# Reading a charged and greasy surface: antibody swaps against the DSK2b ubiquitin-like domain

How does an antibody hold a surface that is greasy in the middle and positively charged around it? That is the problem posed by the ubiquitin-like domain of DSK2b, a protein from *Arabidopsis thaliana*. Nonpolar side chains need nonpolar cover, lysines and arginines invite acids and aromatic rings, and exposed loop backbone offers hydrogen bonds.

Every structure here is modelled, and every effect on binding is a computer's estimate, not a laboratory result.

Target: VAVNIRCSNGTKFSVKTSLDSTVESFKELVAQSSDVPANQQRLIYKGRILKDDQTLLSYGLQADHTIHMVRGSAPS

Starting antibody, heavy and light variable domains: VH: QVQLVQSGAEVKKPGSSVKVSCRASGGSLDDNLLSWVRQAPGQGLEWMGGIIPAIGYAHYAQKFQGRVTITADASTSTAYMELSSLRSEDTAVYYCARQRDFKPGGRGFISYGFAYWGQGTLVTVSS VL: AIRMTQSPSSVSASVGDRVTITCRASQSISSYLAWYQQKPGKAPKLLIYSASSLQSGVPSRFSGSGSGTDFTLTISSLQPEDFATYYCQQDDDLPYTFGPGTKVDIK

In silico complex, binder last:
């Protein structure tokens, strides 16, 4: 399914993924379409940060919905 | 379980600013949107904005853009709402509120709604 | 921003009555709707989330239904403690928005 990404700088793009994918795997797909490496991505859906070990489906993500992305620091 | 405790009532003059605090206890709130909602006397509820304290992501309702600043200190689990250029119509009770805890379960369950509310802070703007 | 309306603005009803309050969104919000009860001088209390899910500790006489743009809160048998103002709220998209409220008076 397609999922929309809105970056804090205003940039928008779509990523095709399975909702059964982990957030960690999804961040790798997002990295292919942006200049933000997966370990610097902070993804927000409906007011919640998406955690790497959870699936997109577990947050109730639906096709064509928008995830907000904020660039964070790389983990130490 | 989560408790939100707000700072005390304030009386302000037009043109001044107010900063209200909201401290969370009884759980971690750093990953969750903490919102500010106000209610003028005899009026309805109005969402002003919110912040995810862990990353400083803030969003404001357009009506308040430019006058409201919402900040947070994740280490003390405290959020702040500052409203500037106060007018008499800003007289209201200001609440902080947080969404229900979300427990991902792989079934797409959506667990929203503001289950946790502070006690409210009355801000009176009068000359 | 998504506009929310409520009907009626007020209702007077007797203990034991079935009370129905409606809420309408200016665009589809799927099932991302919450209902709150507020008594004078108190913070709002969450009753219903996700349109129809009952919050823990809320009596079963409260129920919610609807999806898309039209939603209903029902109190199946009004009790004296249900005298309050009720608000709907969409949490589909920021900025979140509330309905204008429905005041329920017991006669």
């Amino acid at each position: 399914v397609a999922v929309n990404i809105r970056c804090s700088n205003g940039t928008k793009f779509s990523v095709k993924t399975s909702l059964d994918s982990t957030v960690e795997s999804f961040k790798e797909l997002v990295a292919q379409s942006s200049d933000v490496p997966a370990n610097q991505q902070r993804l927000i859906y409906k007011g919640r940060i998406l955690k790497d070990d959870q699936t997109l489906l577990s947050y109730g993500l639906q096709a064509d919905h928008t995830i907000h992305m904020v660039r964070g620091s790389a983990p130490s | 379980q989560v408790q939100l405790v707000q700072s005390g009532a304030e009386v302000k003059k037009p043109g001044s600013s107010v900063k209200v605090s909201c401290r969370a206890s009884g759980g971690s709130l750093d990953d969750n949107l903490l919102s500010w909602v106000r209610q003028a006397p005899g009026q309805g509820l109005e969402w002003m904005g919110g912040i995810i304290p862990a990353i400083g992501y803030a969003h404001y309702a357009q009506k308040f853009q430019g006058r409201v600043t919402i900040t947070a200190d994740a280490s003390t689990s405290t959020a702040y709402m500052e409203l500037s250029s106060l007018r008499s119509e800003d007289t209201a009770v200001y609440y902080c509120a947080r969404q229900r805890d979300f427990k991902p379960g792989g079934r797409g369950f959506i667990s929203y709604g503001f289950a946790y509310w502070g006690q409210g802070t009355l801000v009176t703007v009068s000359s | 921003a998504i506009r929310m309306t409520q009907s009626p603005s007020s209702v007077s009803a007797s203990v034991g009555d079935r009370v129905t309050i409606t809420c309408r969104a200016s665009q589809s919000i799927s099932s991302y709707l919450a209902w709150y009860q507020q008594k004078p001088g108190k913070a709002p209390k969450l009753l219903i989330y996700s349109a129809s899910s009952l919050q823990s500790g809320v009596p079963s006489r409260f129920s919610g239904s609807g999806s898309g743009t039209d939603f209903t809160l029902t109190i199946s048998s009004l009790q004296p403690e249900d005298f309050a103002t009720y608000y709907c709220q969409q949490d589909d998209d920021l900025p979140y928005t509330f309905g204008p409220g429905t005041k329920v008076d017991i006669k």

Residues marked H: or L: belong to the binder's heavy or light chain; unmarked ones belong to the target. Numbering runs sequentially along each chain. The greasy centre includes I44, I49 and V70, and the charged surroundings include R42, K46, R48 and K51. In the starting design, H:I52, H:I55 and H:Y57 cover I44, while H:D31 and L:D92 form salt bridges with K51 and K46. Each new design is compared with the incumbent, the best so far by prediction.

## Design 1

What follows from H:Y57->F in CDR-H2, H:I110->L and H:S111->P in CDR-H3, and L:Y32->F in CDR-L1?

Predicted binding is stronger, and all four swaps are carried forward. H:Y57 packs only on I44, whereas H:F57 also covers H68 and V70. H:L110 leaves G60 for Y59, and H:P111 loses a backbone H-bond to R48. L:F32 gives up an H-bond to Q62 but packs on K46, Q62 and H65. Losing a polar hydroxyl probably suits H:F57's nonpolar neighbours, though the four swaps arrive together and none can claim the gain.

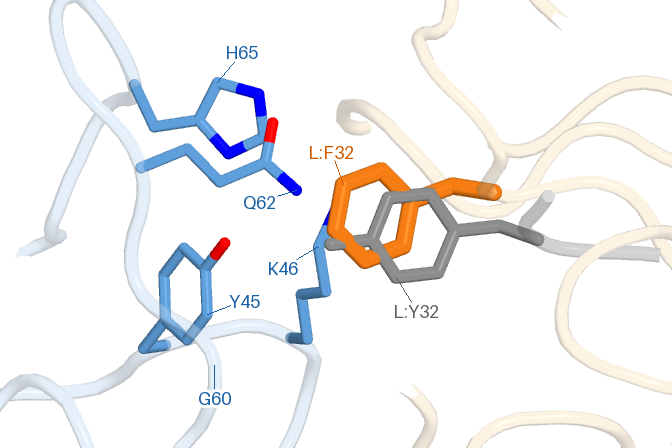
L:Y32->F beside Y45, K46, G60, Q62 and H65, with the old side chain gray, the new one orange and the target blue. Throughout, dashed lines are the polar contacts of just the one model drawn; a bond that most other predictions lack is treated as absent in the text.

## Design 2

What do H:I52->V in CDR-H2, H:G106->L in CDR-H3 and L:F32->Y in CDR-L1 do together?

Predicted affinity falls, so the incumbent is kept. H:V52 holds I49 but loses I44 and G47, and H:L106 only grazes L57. L:Y32 gains an H-bond to the backbone of G60 while losing its packing on Q62. Elsewhere, H:Y112 loses the H-bond from its side chain to the backbone of Y59, a polar contact whose loss may contribute. The swaps are not separated.

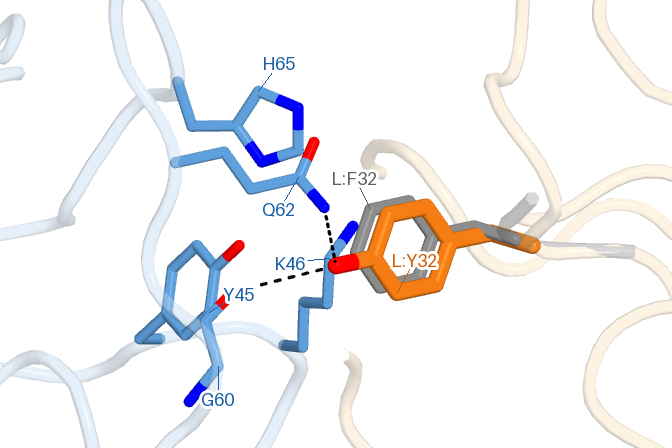
L:F32->Y beside Y45, K46, G60, Q62 and H65.

## Design 3

How does the interface respond to H:D30->R in CDR-H1, H:P104->S and H:Y112->W in CDR-H3, and L:Y96->H in CDR-L3?

Predicted binding is much weaker, and none of the four is kept. H:P104 packs on Q54, S58 and Y59; H:S104 has only a faint contact with Q54. H:W112 still covers K46 and R48 but lacks tyrosine's H-bond to the backbone of Y59. H:R30 loses a marginal contact with I49, L:H96 keeps only a light one with K46, and the salt bridge from H:D31 to K51 disappears. Serine, smaller and more polar than proline, is probably a poor replacement for that packing, but the blame cannot be divided.

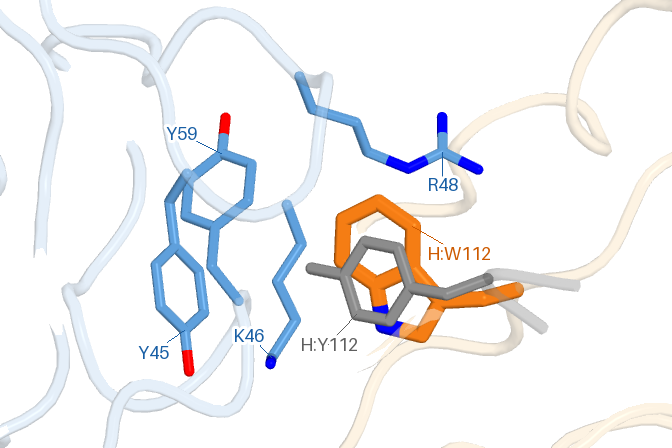
H:Y112->W beside Y45, K46, R48 and Y59.

## Design 4

What changes with H:I55->V in CDR-H2, L:Q55->E in CDR-L2 and L:Y96->W in CDR-L3?

Predicted affinity rises, and the incumbent now carries all three. H:V55 keeps isoleucine's packing on R42, I44 and I49, while L:55 has no steady target contact before or after. The clearest difference is at L:96, where tyrosine only skims K46 and G47 but tryptophan packs on K46. Its larger aromatic surface probably covers the lysine better, though no design here tests it alone.

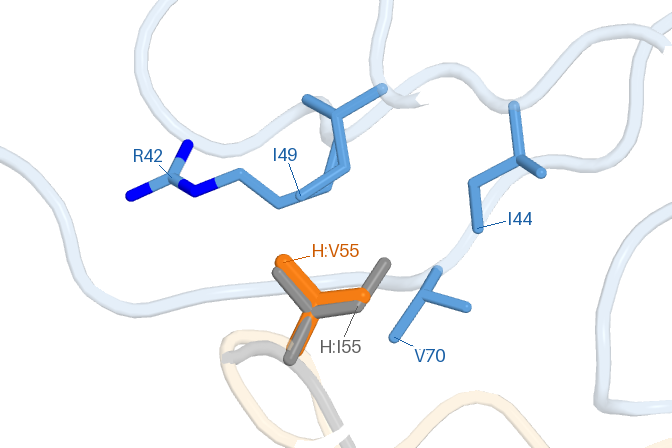
H:I55->V beside R42, I44, I49 and V70.

## Design 5

What is the effect of H:R100->Q in CDR-H3 with L:D92->Y in CDR-L3?

Predicted binding is about the same, so the incumbent stands. H:Q100 keeps the H-bond to R48, which comes from the binder's backbone. L:Y92 loses aspartate's salt bridge with K46 but keeps the H-bonds to K46 and H65, and it adds packing on Q62 and H65. That aromatic packing may offset the lost charge pair.

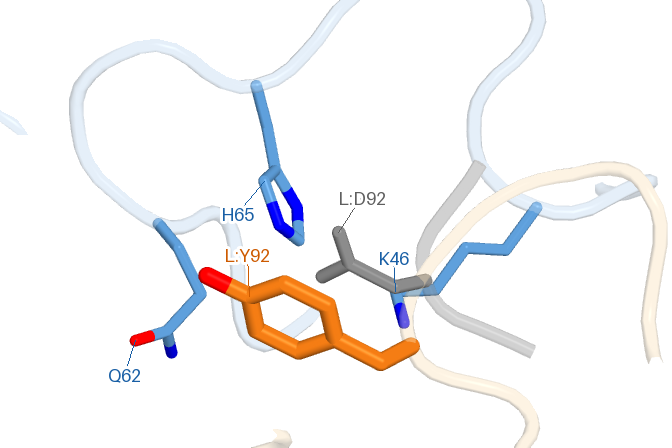
L:D92->Y beside K46, Q62 and H65.

## Design 6

What happens with H:Y112->G in CDR-H3 and L:D91->Y and L:D92->G in CDR-L3?

Predicted affinity decreases, and the incumbent is unchanged. H:Y112 packs on Y45, K46 and R48 and bonds to the backbone of Y59; H:G112 has only a weak contact with R48. L:Y91 loses a backbone H-bond to K46. L:G92 keeps its own, but not aspartate's salt bridge with K46 or H-bond to H65. Glycine has no side chain to make such contacts, a likely part of the loss, although three swaps share it.

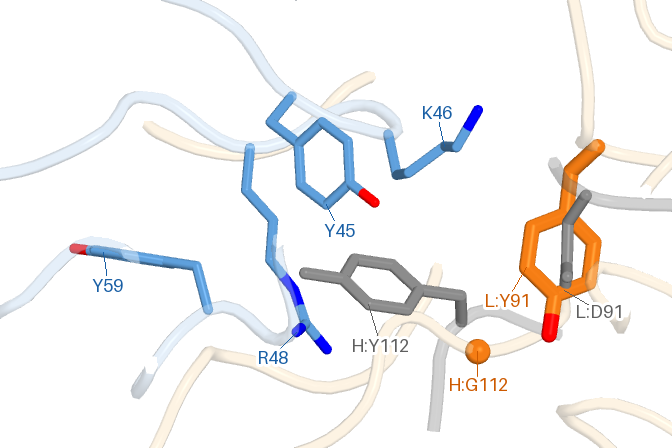
H:Y112->G and L:D91->Y beside Y45, K46, R48 and Y59.

## Design 7

How do H:L33->S in CDR-H1 and H:F102->L in CDR-H3 fare as a pair?

Predicted binding is far weaker, and neither swap is kept. H:S33 retains both the backbone H-bond and the packing on G47. H:L102 keeps R48 and Y59 but loses Q54 and S58, and L:D92 loses its H-bond to H65. These contacts do not account for so large a drop. Serine's small, polar side chain may fill the space at H:33 poorly, but the pair leaves that open.

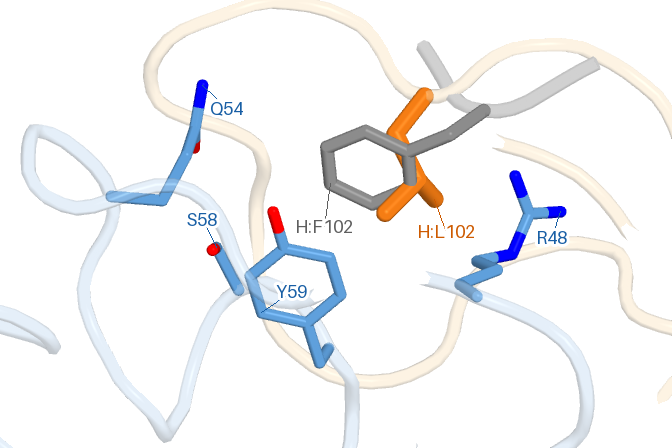
H:F102->L beside R48, Q54, S58 and Y59.

## Design 8

What do H:F102->W and H:Y112->R in CDR-H3 do alongside L:F32->H in CDR-L1?

Predicted affinity falls, leaving the incumbent in place. H:R112 has no steady target contact, where tyrosine packed on Y45, K46 and R48 and bonded to the backbone of Y59. H:W102 loses Q54 and S58, and L:H32 keeps K46 but not Q62 or H65. A positive arginine is probably unwelcome near K46 and R48, though the other swaps also cost contacts.

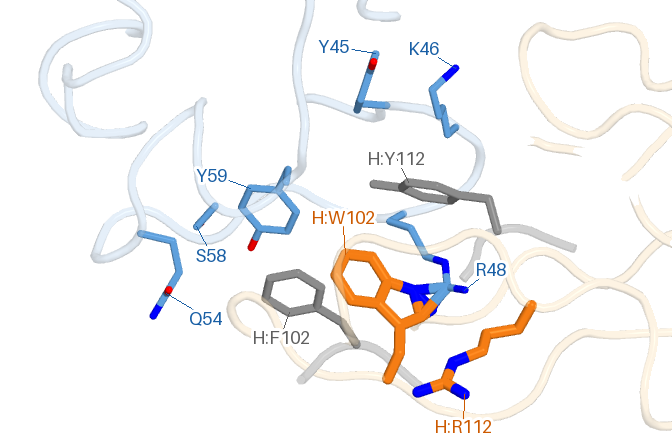
H:F102->W and H:Y112->R beside Y45, K46, R48, Q54, S58 and Y59.

## Design 9

What results from H:L33->W in CDR-H1, H:F57->L in CDR-H2 and L:D91->N in CDR-L3?

Predicted binding is much weaker, and the incumbent remains. H:W33 still packs on G47, now with a side-chain H-bond to its backbone in place of the backbone-to-backbone one. H:L57 keeps I44 but loses H68 and V70, and L:N91 loses its backbone H-bond to K46. Leucine lacks phenylalanine's broad ring, which may explain the reduced cover, but the whole pose shifts and blurs the cause.

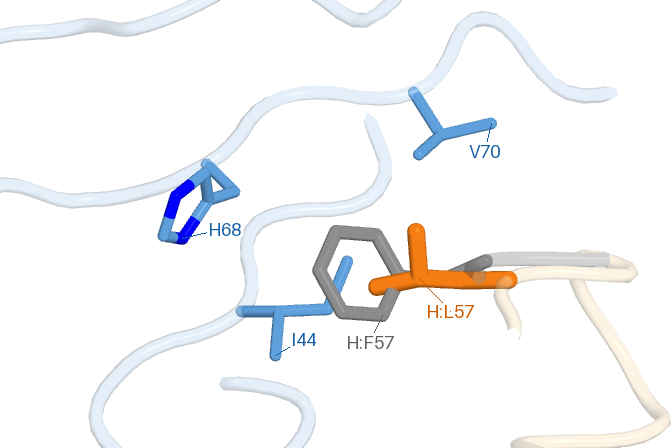
H:F57->L beside I44, H68 and V70.

## Design 10

What comes of H:L33->F in CDR-H1, H:A54->N in CDR-H2, H:Q99->E in CDR-H3 and L:L94->V in CDR-L3?

Predicted affinity decreases, and none of these swaps is retained. H:F33 packs on G47 without the backbone H-bond, and H:N54 loses a slight contact with I49. H:E99 exchanges an H-bond to the backbone of K46 for a salt bridge with R48, as opposite charges allow. L:V94 packs on G47 instead of H68. The pose shifts again, and H:D31 loses its salt bridge with K51, so the new charge pair may simply not repay the other losses.

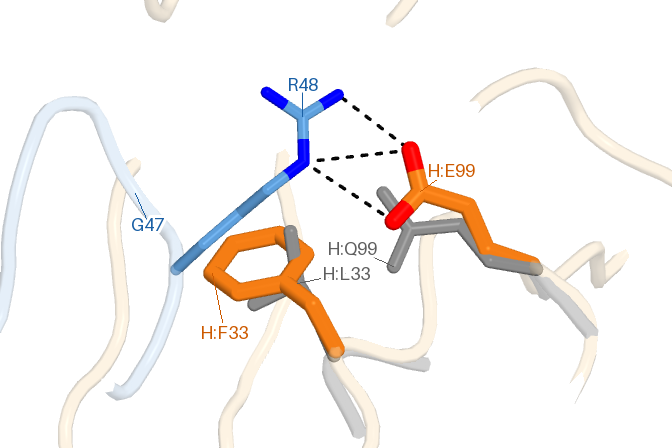
H:Q99->E and H:L33->F beside G47 and R48, with the old binder laid onto the new pose.

## Design 11

What is the outcome of H:D31->E in CDR-H1 with H:F102->A in CDR-H3?

Predicted binding is essentially unchanged, and the incumbent holds. H:E31 keeps the salt bridge with K51, as its negative charge would suggest, and trades a backbone H-bond with I49 for packing on it. H:A102 barely meets R48, while phenylalanine packed on R48, Q54, S58 and Y59. Either that packing adds little, or the swap at H:31 hides its loss.

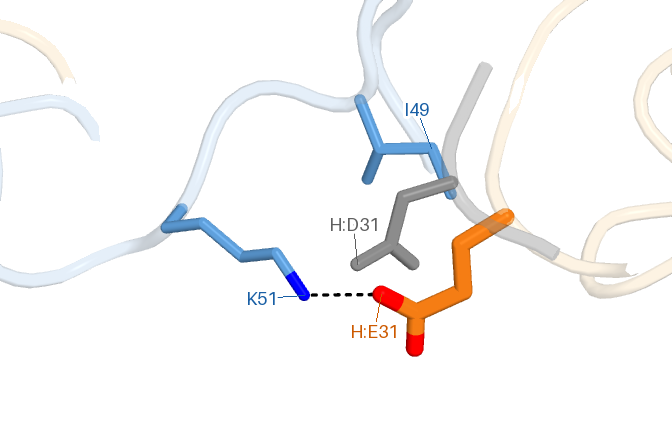
H:D31->E beside I49 and K51.

## Design 12

What do H:L33->M in CDR-H1 and H:I52->V in CDR-H2 bring?

Predicted affinity increases, and both swaps join the incumbent. H:M33 makes the same contacts with G47 as leucine did. H:V52 keeps G47 and I49 but loses I44. Both replacements preserve nonpolar character, which probably helps them fit, yet the contacts do not explain the gain or show which swap provides it.

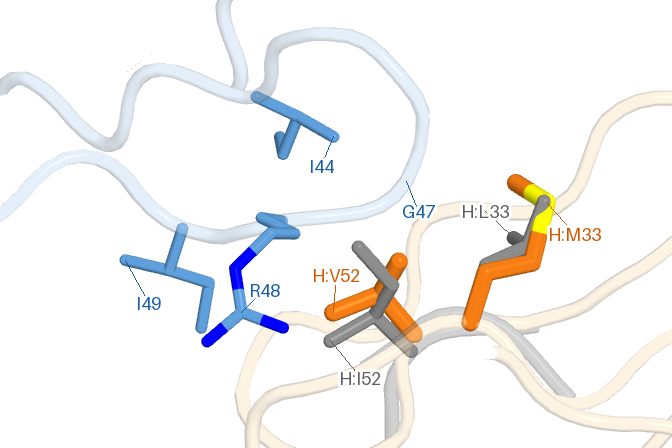
H:I52->V and H:L33->M beside I44, G47, R48 and I49.

## Design 13

What follows from H:N32->Q in CDR-H1 with H:D101->K and H:Y112->W in CDR-H3?

Predicted binding is weaker, so the incumbent carries on. H:Q32 packs on R48 instead of H-bonding to it. H:K101 touches R48 as lightly as aspartate did, but it now brings a like charge, which is probably unfavorable. H:W112 packs on Y45, K46 and R48 yet loses tyrosine's H-bond to the backbone of Y59. Any of the three could matter.

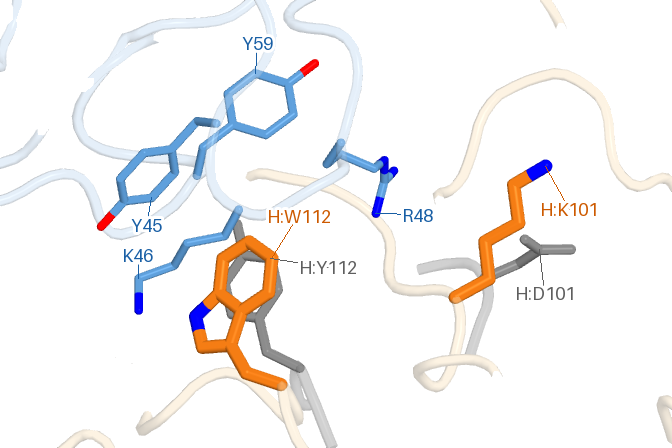
H:Y112->W and H:D101->K beside Y45, K46, R48 and Y59.

## Design 14

How does the incumbent take H:D30->S and H:M33->T in CDR-H1 with L:S30->Y in CDR-L1?

Predicted affinity falls, and all three are dropped. H:30 has no steady contact either way. H:T33 keeps methionine's contacts with G47 and adds a side-chain H-bond to its backbone. L:Y30 replaces an H-bond to Q62 with packing on Q62 and H65. Elsewhere, H:N32 loses its H-bond to R48. Threonine is smaller and more polar than methionine, so its extra bond may not repay the lost nonpolar bulk.

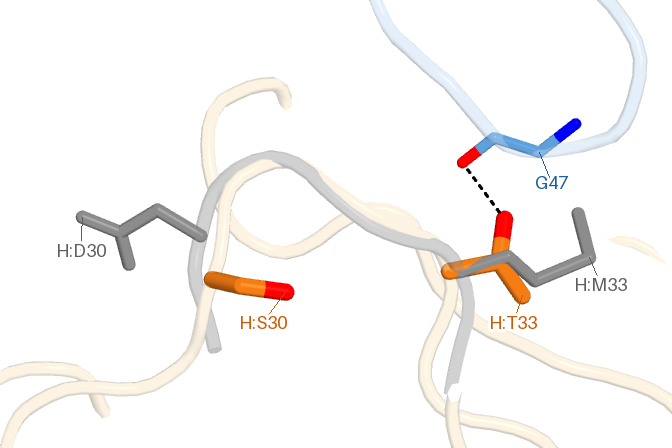
H:M33->T and H:D30->S beside G47.

## Design 15

What do H:M33->L in CDR-H1, H:L110->I in CDR-H3, L:F32->Y in CDR-L1 and L:W96->Y in CDR-L3 do together?

Predicted binding is weaker, and the incumbent is not replaced. H:L33 and H:I110 keep the contacts of the residues they replace, and L:Y32 even adds an H-bond to Q62. L:Y96, however, only brushes K46 and G47, where tryptophan packed on K46. H:Y112 also loses its packing on R48 and its H-bond to the backbone of Y59. Tyrosine's smaller aromatic surface at L:96 may contribute, but the four swaps are not separated.

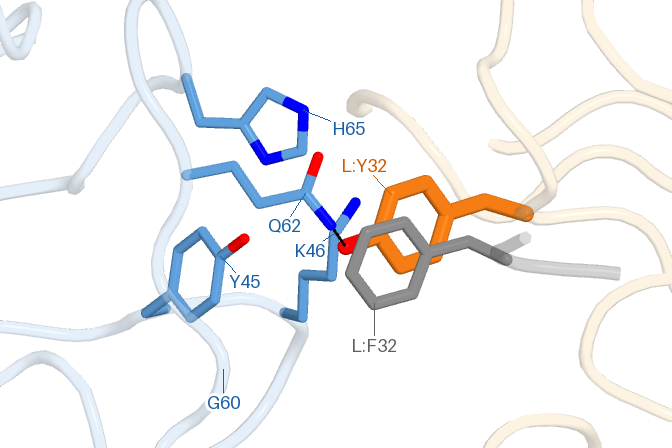
L:F32->Y beside Y45, K46, G60, Q62 and H65.

## The design that stands

The overall best is the incumbent formed in Design 12, with predicted binding far stronger than the starting antibody's. It carries H:L33->M, H:I52->V, H:I55->V, H:Y57->F, H:I110->L, H:S111->P, L:Y32->F, L:Q55->E and L:Y96->W.

Final antibody, heavy and light variable domains: VH: QVQLVQSGAEVKKPGSSVKVSCRASGGSLDDNMLSWVRQAPGQGLEWMGGIVPAVGFAHYAQKFQGRVTITADASTSTAYMELSSLRSEDTAVYYCARQRDFKPGGRGFLPYGFAYWGQGTLVTVSS VL: AIRMTQSPSSVSASVGDRVTITCRASQSISSFLAWYQQKPGKAPKLLIYSASSLESGVPSRFSGSGSGTDFTLTISSLQPEDFATYYCQQDDDLPWTFGPGTKVDIK

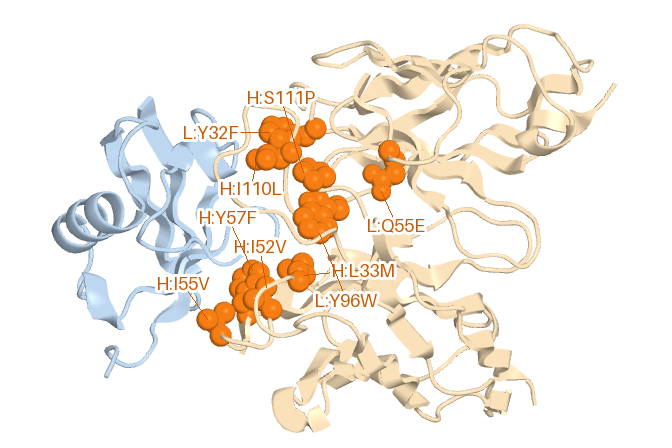
The whole final complex, with the target pale blue, the binder pale orange and the side chains that differ from the start shown as orange spheres.

## What this target wants from a binder

The predictions favor nonpolar cover over the greasy centre: valine at H:52 and H:55, and phenylalanine at H:57, where leucine covers less. At H:33, beside G47, they favor a midsized nonpolar side chain. Leucine serves and methionine appears in the best design, while designs with serine, threonine, phenylalanine or tryptophan there all score worse, always in company with other swaps.

Around K46, aromatic side chains look useful: phenylalanine at L:32 and tryptophan at L:96. H:Y112 deserves particular care, because it pairs packing on K46 and R48 with an H-bond to the backbone of Y59. Tryptophan, glycine and arginine all lose that bond, and every design containing them is predicted to bind less well.

An acid at H:31 can pair with K51, and aspartate or glutamate both keep that contact. Charge alone is no guarantee, though: H:E99 gains a salt bridge with R48 in a design that falls behind. H:P104 seems worth keeping for its packing near S58, whereas H:F102 may be more tolerant, since alanine there accompanies no predicted change.

What the predictions advise against is added positive charge near K46 and R48, small or polar replacements at H:33, and bulky ones there too. Because the swaps were always tested in groups, these are preferences to test one at a time, not settled rules.